# Antibody Fv variants against a WapI family immunity protein

The target is a WapI family immunity protein from Bacillota.

Target sequence: MNETIILDTEDKKLSIEYLYNEEEYHTMTFKVESKGFKGKSNFCISKDDLLEILEKIESIITELRGSIEIRDRDSDANICVTLGSLGQLVVHGQIGGSYEDHFLKFKFDSDQTILNKFRDFFKRELF

Starting Fv: VH: QVQLQESGPGLVKPSETLSLTCTVSGFSLRSFYIHWVRQAPGKGLEWLGVIDPDGITKYNTPFTSRLTISVDTSKNQFSLKLSSVTAADTAVYYCARGNIYFALHWGQGTLVTVSS VL: EIVLTQSPDFQSVTPKEKVTITCRASQSIGTFLHWYQQKPDQSPKLLIKHANQLMSGIPSRFSGSGSGTDFTLTINSLEAEDAATYYCQQSRELPPTFGQGTKLEIK

Predicted structure:
Amino acid sequence: MNETIILDTEDKKLSIEYLYNEEEYHTMTFKVESKGFKGKSNFCISKDDLLEILEKIESIITELRGSIEIRDRDSDANICVTLGSLGQLVVHGQIGGSYEDHFLKFKFDSDQTILNKFRDFFKRELF
Amino acid sequence: QVQLQESGPGLVKPSETLSLTCTVSGFSLRSFYIHWVRQAPGKGLEWLGVIDPDGITKYNTPFTSRLTISVDTSKNQFSLKLSSVTAADTAVYYCARGNIYFALHWGQGTLVTVSS
Amino acid sequence: EIVLTQSPDFQSVTPKEKVTITCRASQSIGTFLHWYQQKPDQSPKLLIKHANQLMSGIPSRFSGSGSGTDFTLTINSLEAEDAATYYCQQSRELPPTFGQGTKLEIK
Repeated sequence: MNETIILDTEDKKLSIEYLYNEEEYHTMTFKVESKGFKGKSNFCISKDDLLEILEKIESIITELRGSIEIRDRDSDANICVTLGSLGQLVVHGQIGGSYEDHFLKFKFDSDQTILNKFRDFFKRELF
Repeated sequence: QVQLQESGPGLVKPSETLSLTCTVSGFSLRSFYIHWVRQAPGKGLEWLGVIDPDGITKYNTPFTSRLTISVDTSKNQFSLKLSSVTAADTAVYYCARGNIYFALHWGQGTLVTVSS
Repeated sequence: EIVLTQSPDFQSVTPKEKVTITCRASQSIGTFLHWYQQKPDQSPKLLIKHANQLMSGIPSRFSGSGSGTDFTLTINSLEAEDAATYYCQQSRELPPTFGQGTKLEIK
């Protein structure tokens, strides 16, 4: 119900607000702030896609490398999280669909602790 | 490498509490889930419950009133307690490490017989 | 709770033959189905995760297929060491559930 903070630093913010589940499609709001630019949009994601995303997150945490893509079903909005072999974590993507009047493309670096935040959020909503 | 070993009494009287320990090594307790699964003689596999890295448990519905799963991280030990046992609880009990979806590494199992 | 029904319950097979085991779910589970092998007096061993992903160290004669409600485990040239009971397991929902098992014996 409440907003879940994934990352909150001086110049980077990422949070998720869960909204509802309808016929096994989950709707949630992603909010991103990067270098003074802010955006939010709703993502509609099927239960099967969420289960796959969660499995990939668990795998990245144990293998210390890999990537996931969280994609809106209704637009080309997406968030990609990649953990590289040197421990660097990159978050990039698009908030809002490219066919809208306004959308935000973003990219920033982070560390692997945000993977635990994503895991805990998706696990709570799926189980 | 990764090792799990179940231990317990082998024989438990009806109406008493079955108590098992799973001693683990070779992995970080903060990254993995521990499942408990049992198998009655000549029967299939039955999932009992899971404890996650944060110590949060989920139990199979028929066992919610009788089952307790816990962890002692200082001893690398997980525990299962099943109260008010009957002959129907006679089974080989396994602990297994994995994620929320499936189990990768299984202990060798320990037979518990419930008999007068 | 999701019921998994395996077929057959038992099969006696000749070495080198192809073996097919099926698992049917009572509702769609996508590809969240996994296969385990349990040899006599041993604990289960994960063979295949997510319907068709062969685990490391498992011989290539094993394969899996299917999605939704109908799944298949195939052993493409049976070896004597493959005599075991095979279980499917779903992970789309809690509680995870297992099929009743398929016992393979060597003729």

Every structure and outcome here reflects a computed picture of the interface, and none comes from a bench experiment.

## Around target K123 and F127

LC L94E leaves the modelled interface about as good as before (LC and HC are the binder's light and heavy chains, each numbered sequentially). In CDR-L3, leucine and glutamate both rest against target F127, suggesting that glutamate's methylene groups can stand in for leucine here. Contacts are both gained and lost elsewhere, and the starting Fv remains the working design.

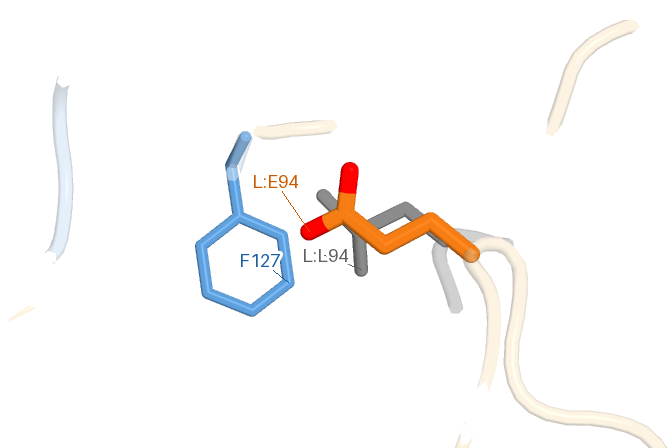
LC L94E beside target F127, with the old side chain in gray, the new one in orange and the target in blue. In every panel, a dashed line is a polar contact in that particular model; the discussion ignores those that don't recur across predictions.

HC D52F gives a poorer predicted binder. The CDR-H2 aspartate forms a salt bridge with target K123, whereas the phenylalanine variant cannot be placed reliably on the target. Trading a charge partner for a bulky neutral ring is the likely cost, and HC D52 stays.

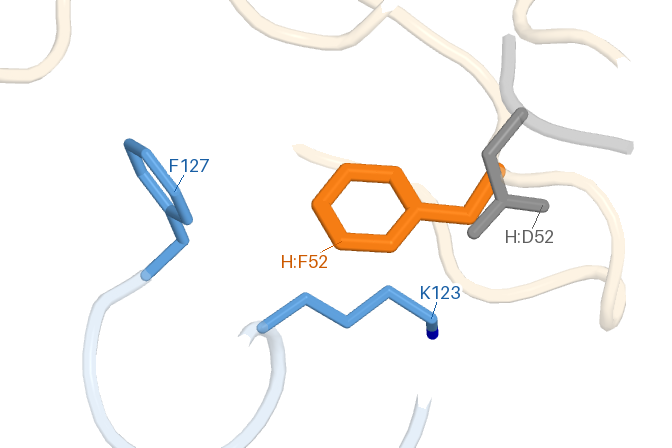
HC D52F with target K123 and F127.

## CDR-H3 and CDR-L1 along the acidic helix

With HC F102Y, the modelled interface improves. The phenylalanine in CDR-H3 has no consistent target contact, but tyrosine hydrogen bonds to target E55. The swap adds only a hydroxyl, a good donor for a carboxylate, so that bond is the simplest explanation. Elsewhere, HC D54 gains a salt bridge to target R119 and some packing is lost. HC Y102 joins the working design.

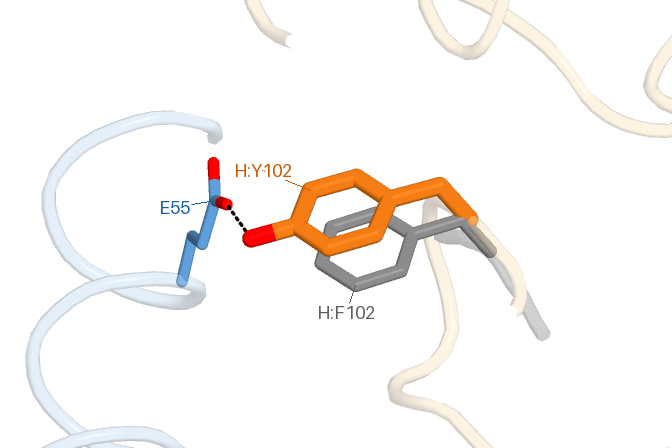
HC F102Y next to target E55.

HC Y102S + LC T31V underperforms badly in silico and is dropped. No dependable bound structure emerges. Serine keeps a hydroxyl but is probably too short to reach target E55 as tyrosine does. LC T31, in CDR-L1, has no stable contact to lose, though its swap may still share the blame.

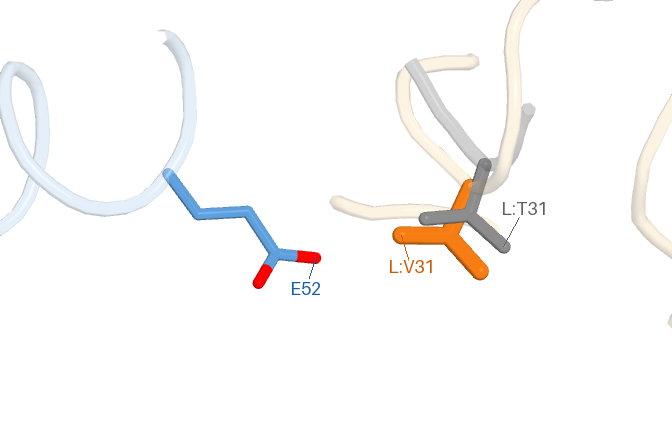
LC T31V near target E52, with the variant overlaid on the working design's pose.

HC I100V + LC T31I is computed to be strongly unfavorable. HC I100 lies against target F127, and the shorter valine might loosen that contact, but the variant's placement is too uncertain to tell. Both this pair and the previous one make LC 31 hydrophobic, yet neither isolates that change. The working design is unaltered.

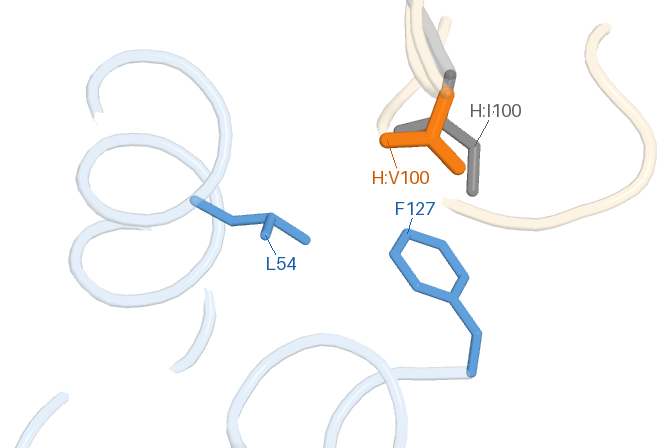
HC I100V with target L54 and F127.

The HC Y101R variant is expected to be a weaker binder. This CDR-H3 tyrosine lies across target L51, L54 and E55 and hydrogen bonds to the L51 backbone. Arginine retains only the packing against L51. A positive charge might look attractive beside an acidic helix, but the ring apparently fits better, and new contacts elsewhere do not compensate. Tyrosine is kept.

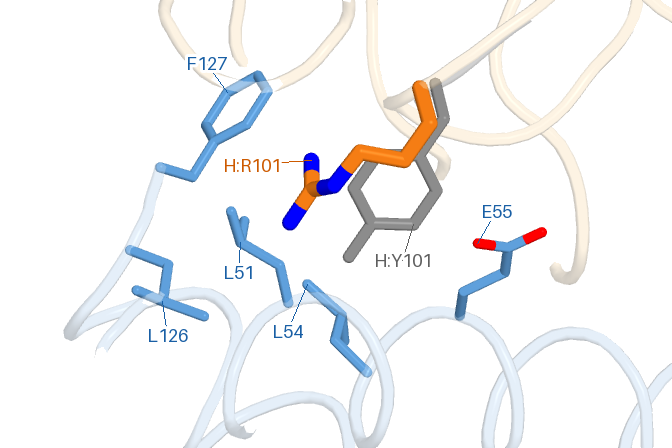
HC Y101R among target L51, L54, E55, L126 and F127.

## Polar contacts flanking CDR-H3

The modelled interface deteriorates with HC Y33H. From CDR-H1, tyrosine hydrogen bonds to target E58 and K123 and also leans on E58. Histidine bonds to and touches K123 alone, probably because it lacks the reach to serve both. HC Y33 stays.

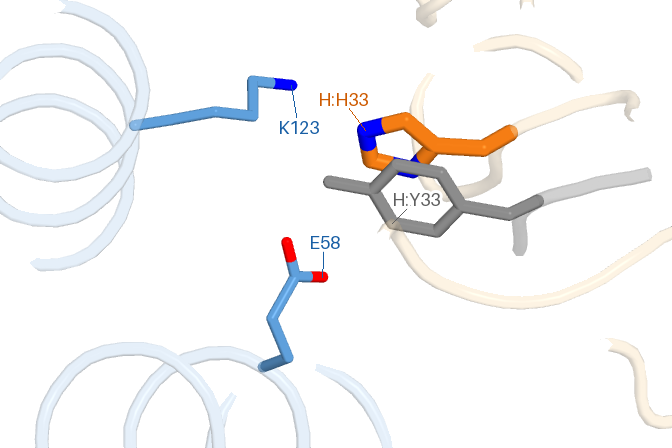
HC Y33H with target E58 and K123.

LC R92E makes a much poorer predicted binder and is set aside. Although close to the like-charged target K47, this CDR-L3 arginine packs against it and forms salt bridges with target E24 and D48. The glutamate variant has no trustworthy binding geometry. Reversing the charge presumably turns those salt bridges into repulsion, outweighing any attraction to K47.

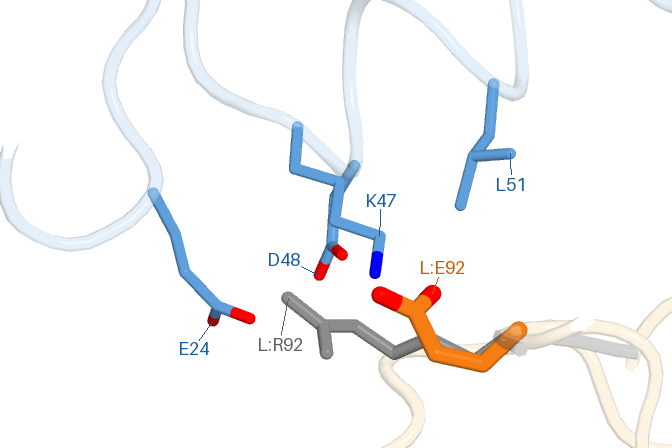
LC R92E superimposed on the working design's pose, with target E24, K47, D48 and L51.

HC F32A + HC D52Y underperforms by a wide margin in silico. In the working design, HC F32 covers target T62 and HC D52 pairs with target K123. The variant cannot be positioned with confidence. Losing the ring, the charge or both could be responsible, and neither swap is kept.

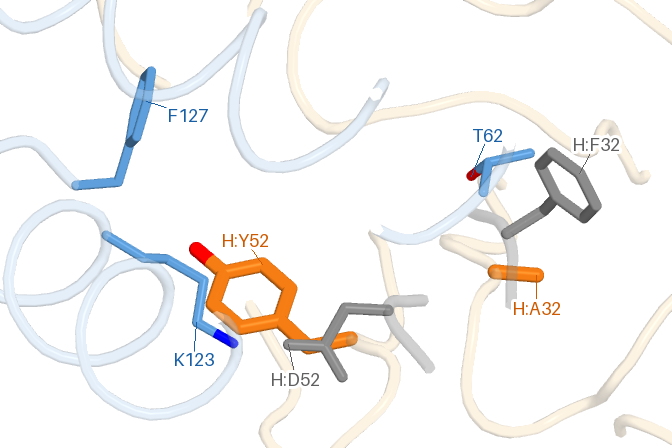
HC F32A + HC D52Y with target T62, K123 and F127.

## HC 99, opposite target E55

HC N99D is computed to be highly unfavorable and is discarded. The CDR-H3 asparagine only grazes target E55, and with aspartate the prediction settles on no convincing complex. The side chains are nearly the same size, which points to repulsion between carboxylates.

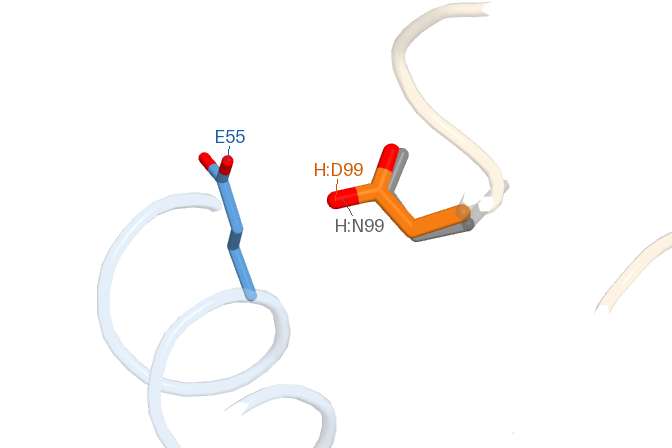
HC N99D and target E55, with the variant laid over the working design's pose.

HC N99M yields a far better predicted binder. Where asparagine hardly reaches target E55, methionine packs against it. A long, neutral side chain can plausibly use the glutamate's hydrocarbon portion without repelling its charge.

The Fv also shifts, bringing HC Y33, V50 and D52 onto target F127. It gives up the hydrogen bonds from HC Y33 to target K123 and from HC Y101 to the target L51 backbone, plus the salt bridge from HC D54 to target R119. The gain may therefore owe something to the whole rearrangement. HC M99 is carried forward.

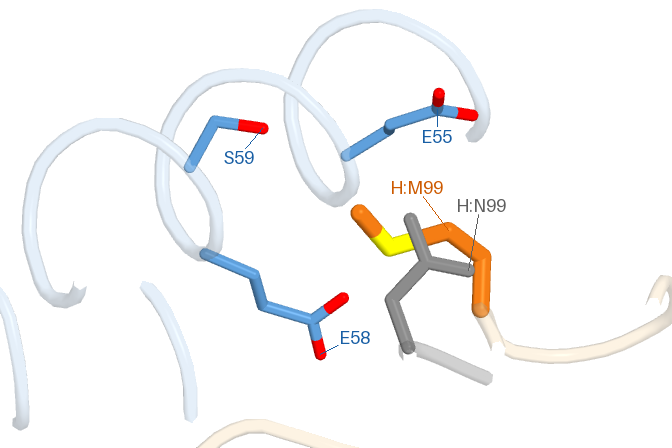
HC N99M beside target E55, E58 and S59.

## CDR-H1, CDR-H2 and CDR-L3 at the charged patches

HC F32W + HC P53E outperforms the working design in silico. Tryptophan sits against target T62, as phenylalanine does. The CDR-H2 proline merely brushes target K123, while glutamate forms salt bridges with both R119 and K123. Nearby, HC S31 gains contacts with target E58 and R119, and HC D52 packs against K123, though HC D54 loses a salt bridge to that lysine. Better charge pairing is a tempting explanation, but the swaps are not tested separately. Both enter the working design.

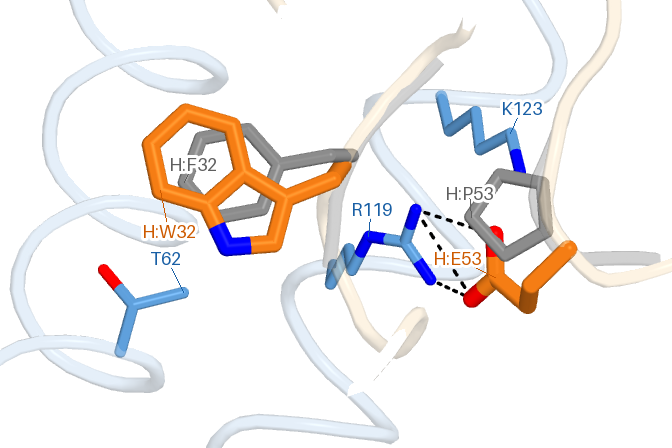
HC F32W + HC P53E with target T62, R119 and K123.

Under HC Y33L + LC R92T, the modelled interface deteriorates sharply. HC Y33 now hydrogen bonds to target E58 and touches E58, K123 and F127, while LC R92 bridges to target E24 and D48. Leucine lacks the hydroxyl and threonine the charge, so either could explain why no reliable complex is predicted. The pair is left out.

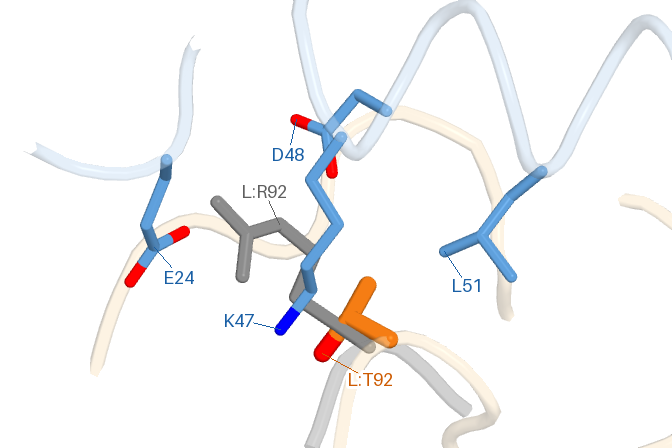
LC R92T with target E24, K47, D48 and L51.

HC S31N + HC D52Y is expected to bind much more weakly and is not adopted. Asparagine preserves serine's hydrogen bond to target R119, while its packing moves from target E58 to I61. Tyrosine still touches target K123 and F127 but cannot form the aspartate's salt bridge. HC E53 also loses its bridges to target R119 and K123, although HC D54 regains one to K123. Disrupted charge pairing would fit every variant that replaces HC D52, but HC S31N may contribute too.

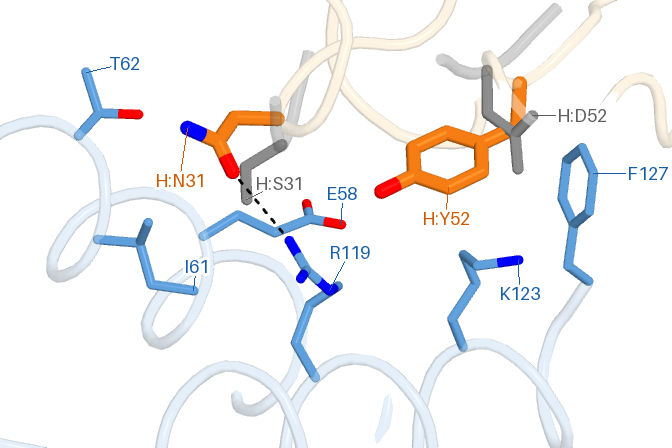
HC S31N + HC D52Y with target E58, I61, T62, R119, K123 and F127.

## The whole interface

The best design overall carries HC F32W + HC P53E + HC N99M + HC F102Y and is a far better predicted binder than the start.

Its sequence: VH: QVQLQESGPGLVKPSETLSLTCTVSGFSLRSWYIHWVRQAPGKGLEWLGVIDEDGITKYNTPFTSRLTISVDTSKNQFSLKLSSVTAADTAVYYCARGMIYYALHWGQGTLVTVSS VL: EIVLTQSPDFQSVTPKEKVTITCRASQSIGTFLHWYQQKPDQSPKLLIKHANQLMSGIPSRFSGSGSGTDFTLTINSLEAEDAATYYCQQSRELPPTFGQGTKLEIK

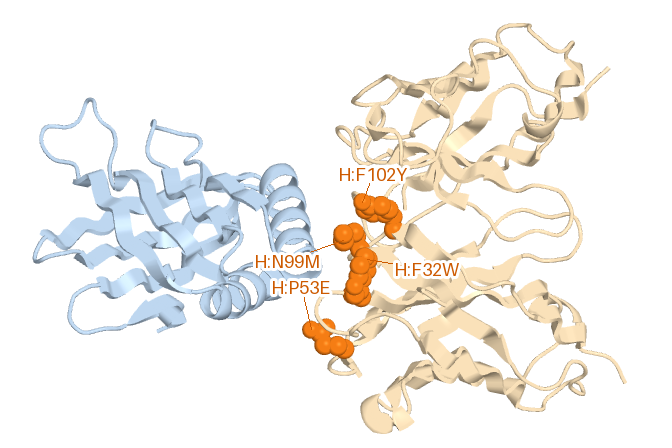
The final complex, with the target in pale blue, the binder in pale orange and side chains that differ from the start as orange spheres.

Along the target's acidic helix, the predictions favor neutral side chains with enough reach to pack or donate hydrogen bonds: HC M99 and Y102 at target E55, and HC Y33 at target E58. They prefer tyrosine to arginine at HC 101, which ends up beside HC I100 at target L126 and F127. The best design also keeps an aromatic ring at HC 32 against target T62, though that position is never varied alone.

On the flanks, the predictions favor complementary charges: LC R92 facing target E24 and D48, and HC D52, probably helped by HC E53, facing the target's K123 and R119 patch. They argue against acids at HC 99 or LC 92, aromatic rings at HC 52 and histidine at HC 33. Shorter residues at HC 100 or 102 and hydrophobic ones at LC 31 also look risky, but that evidence comes only from paired swaps.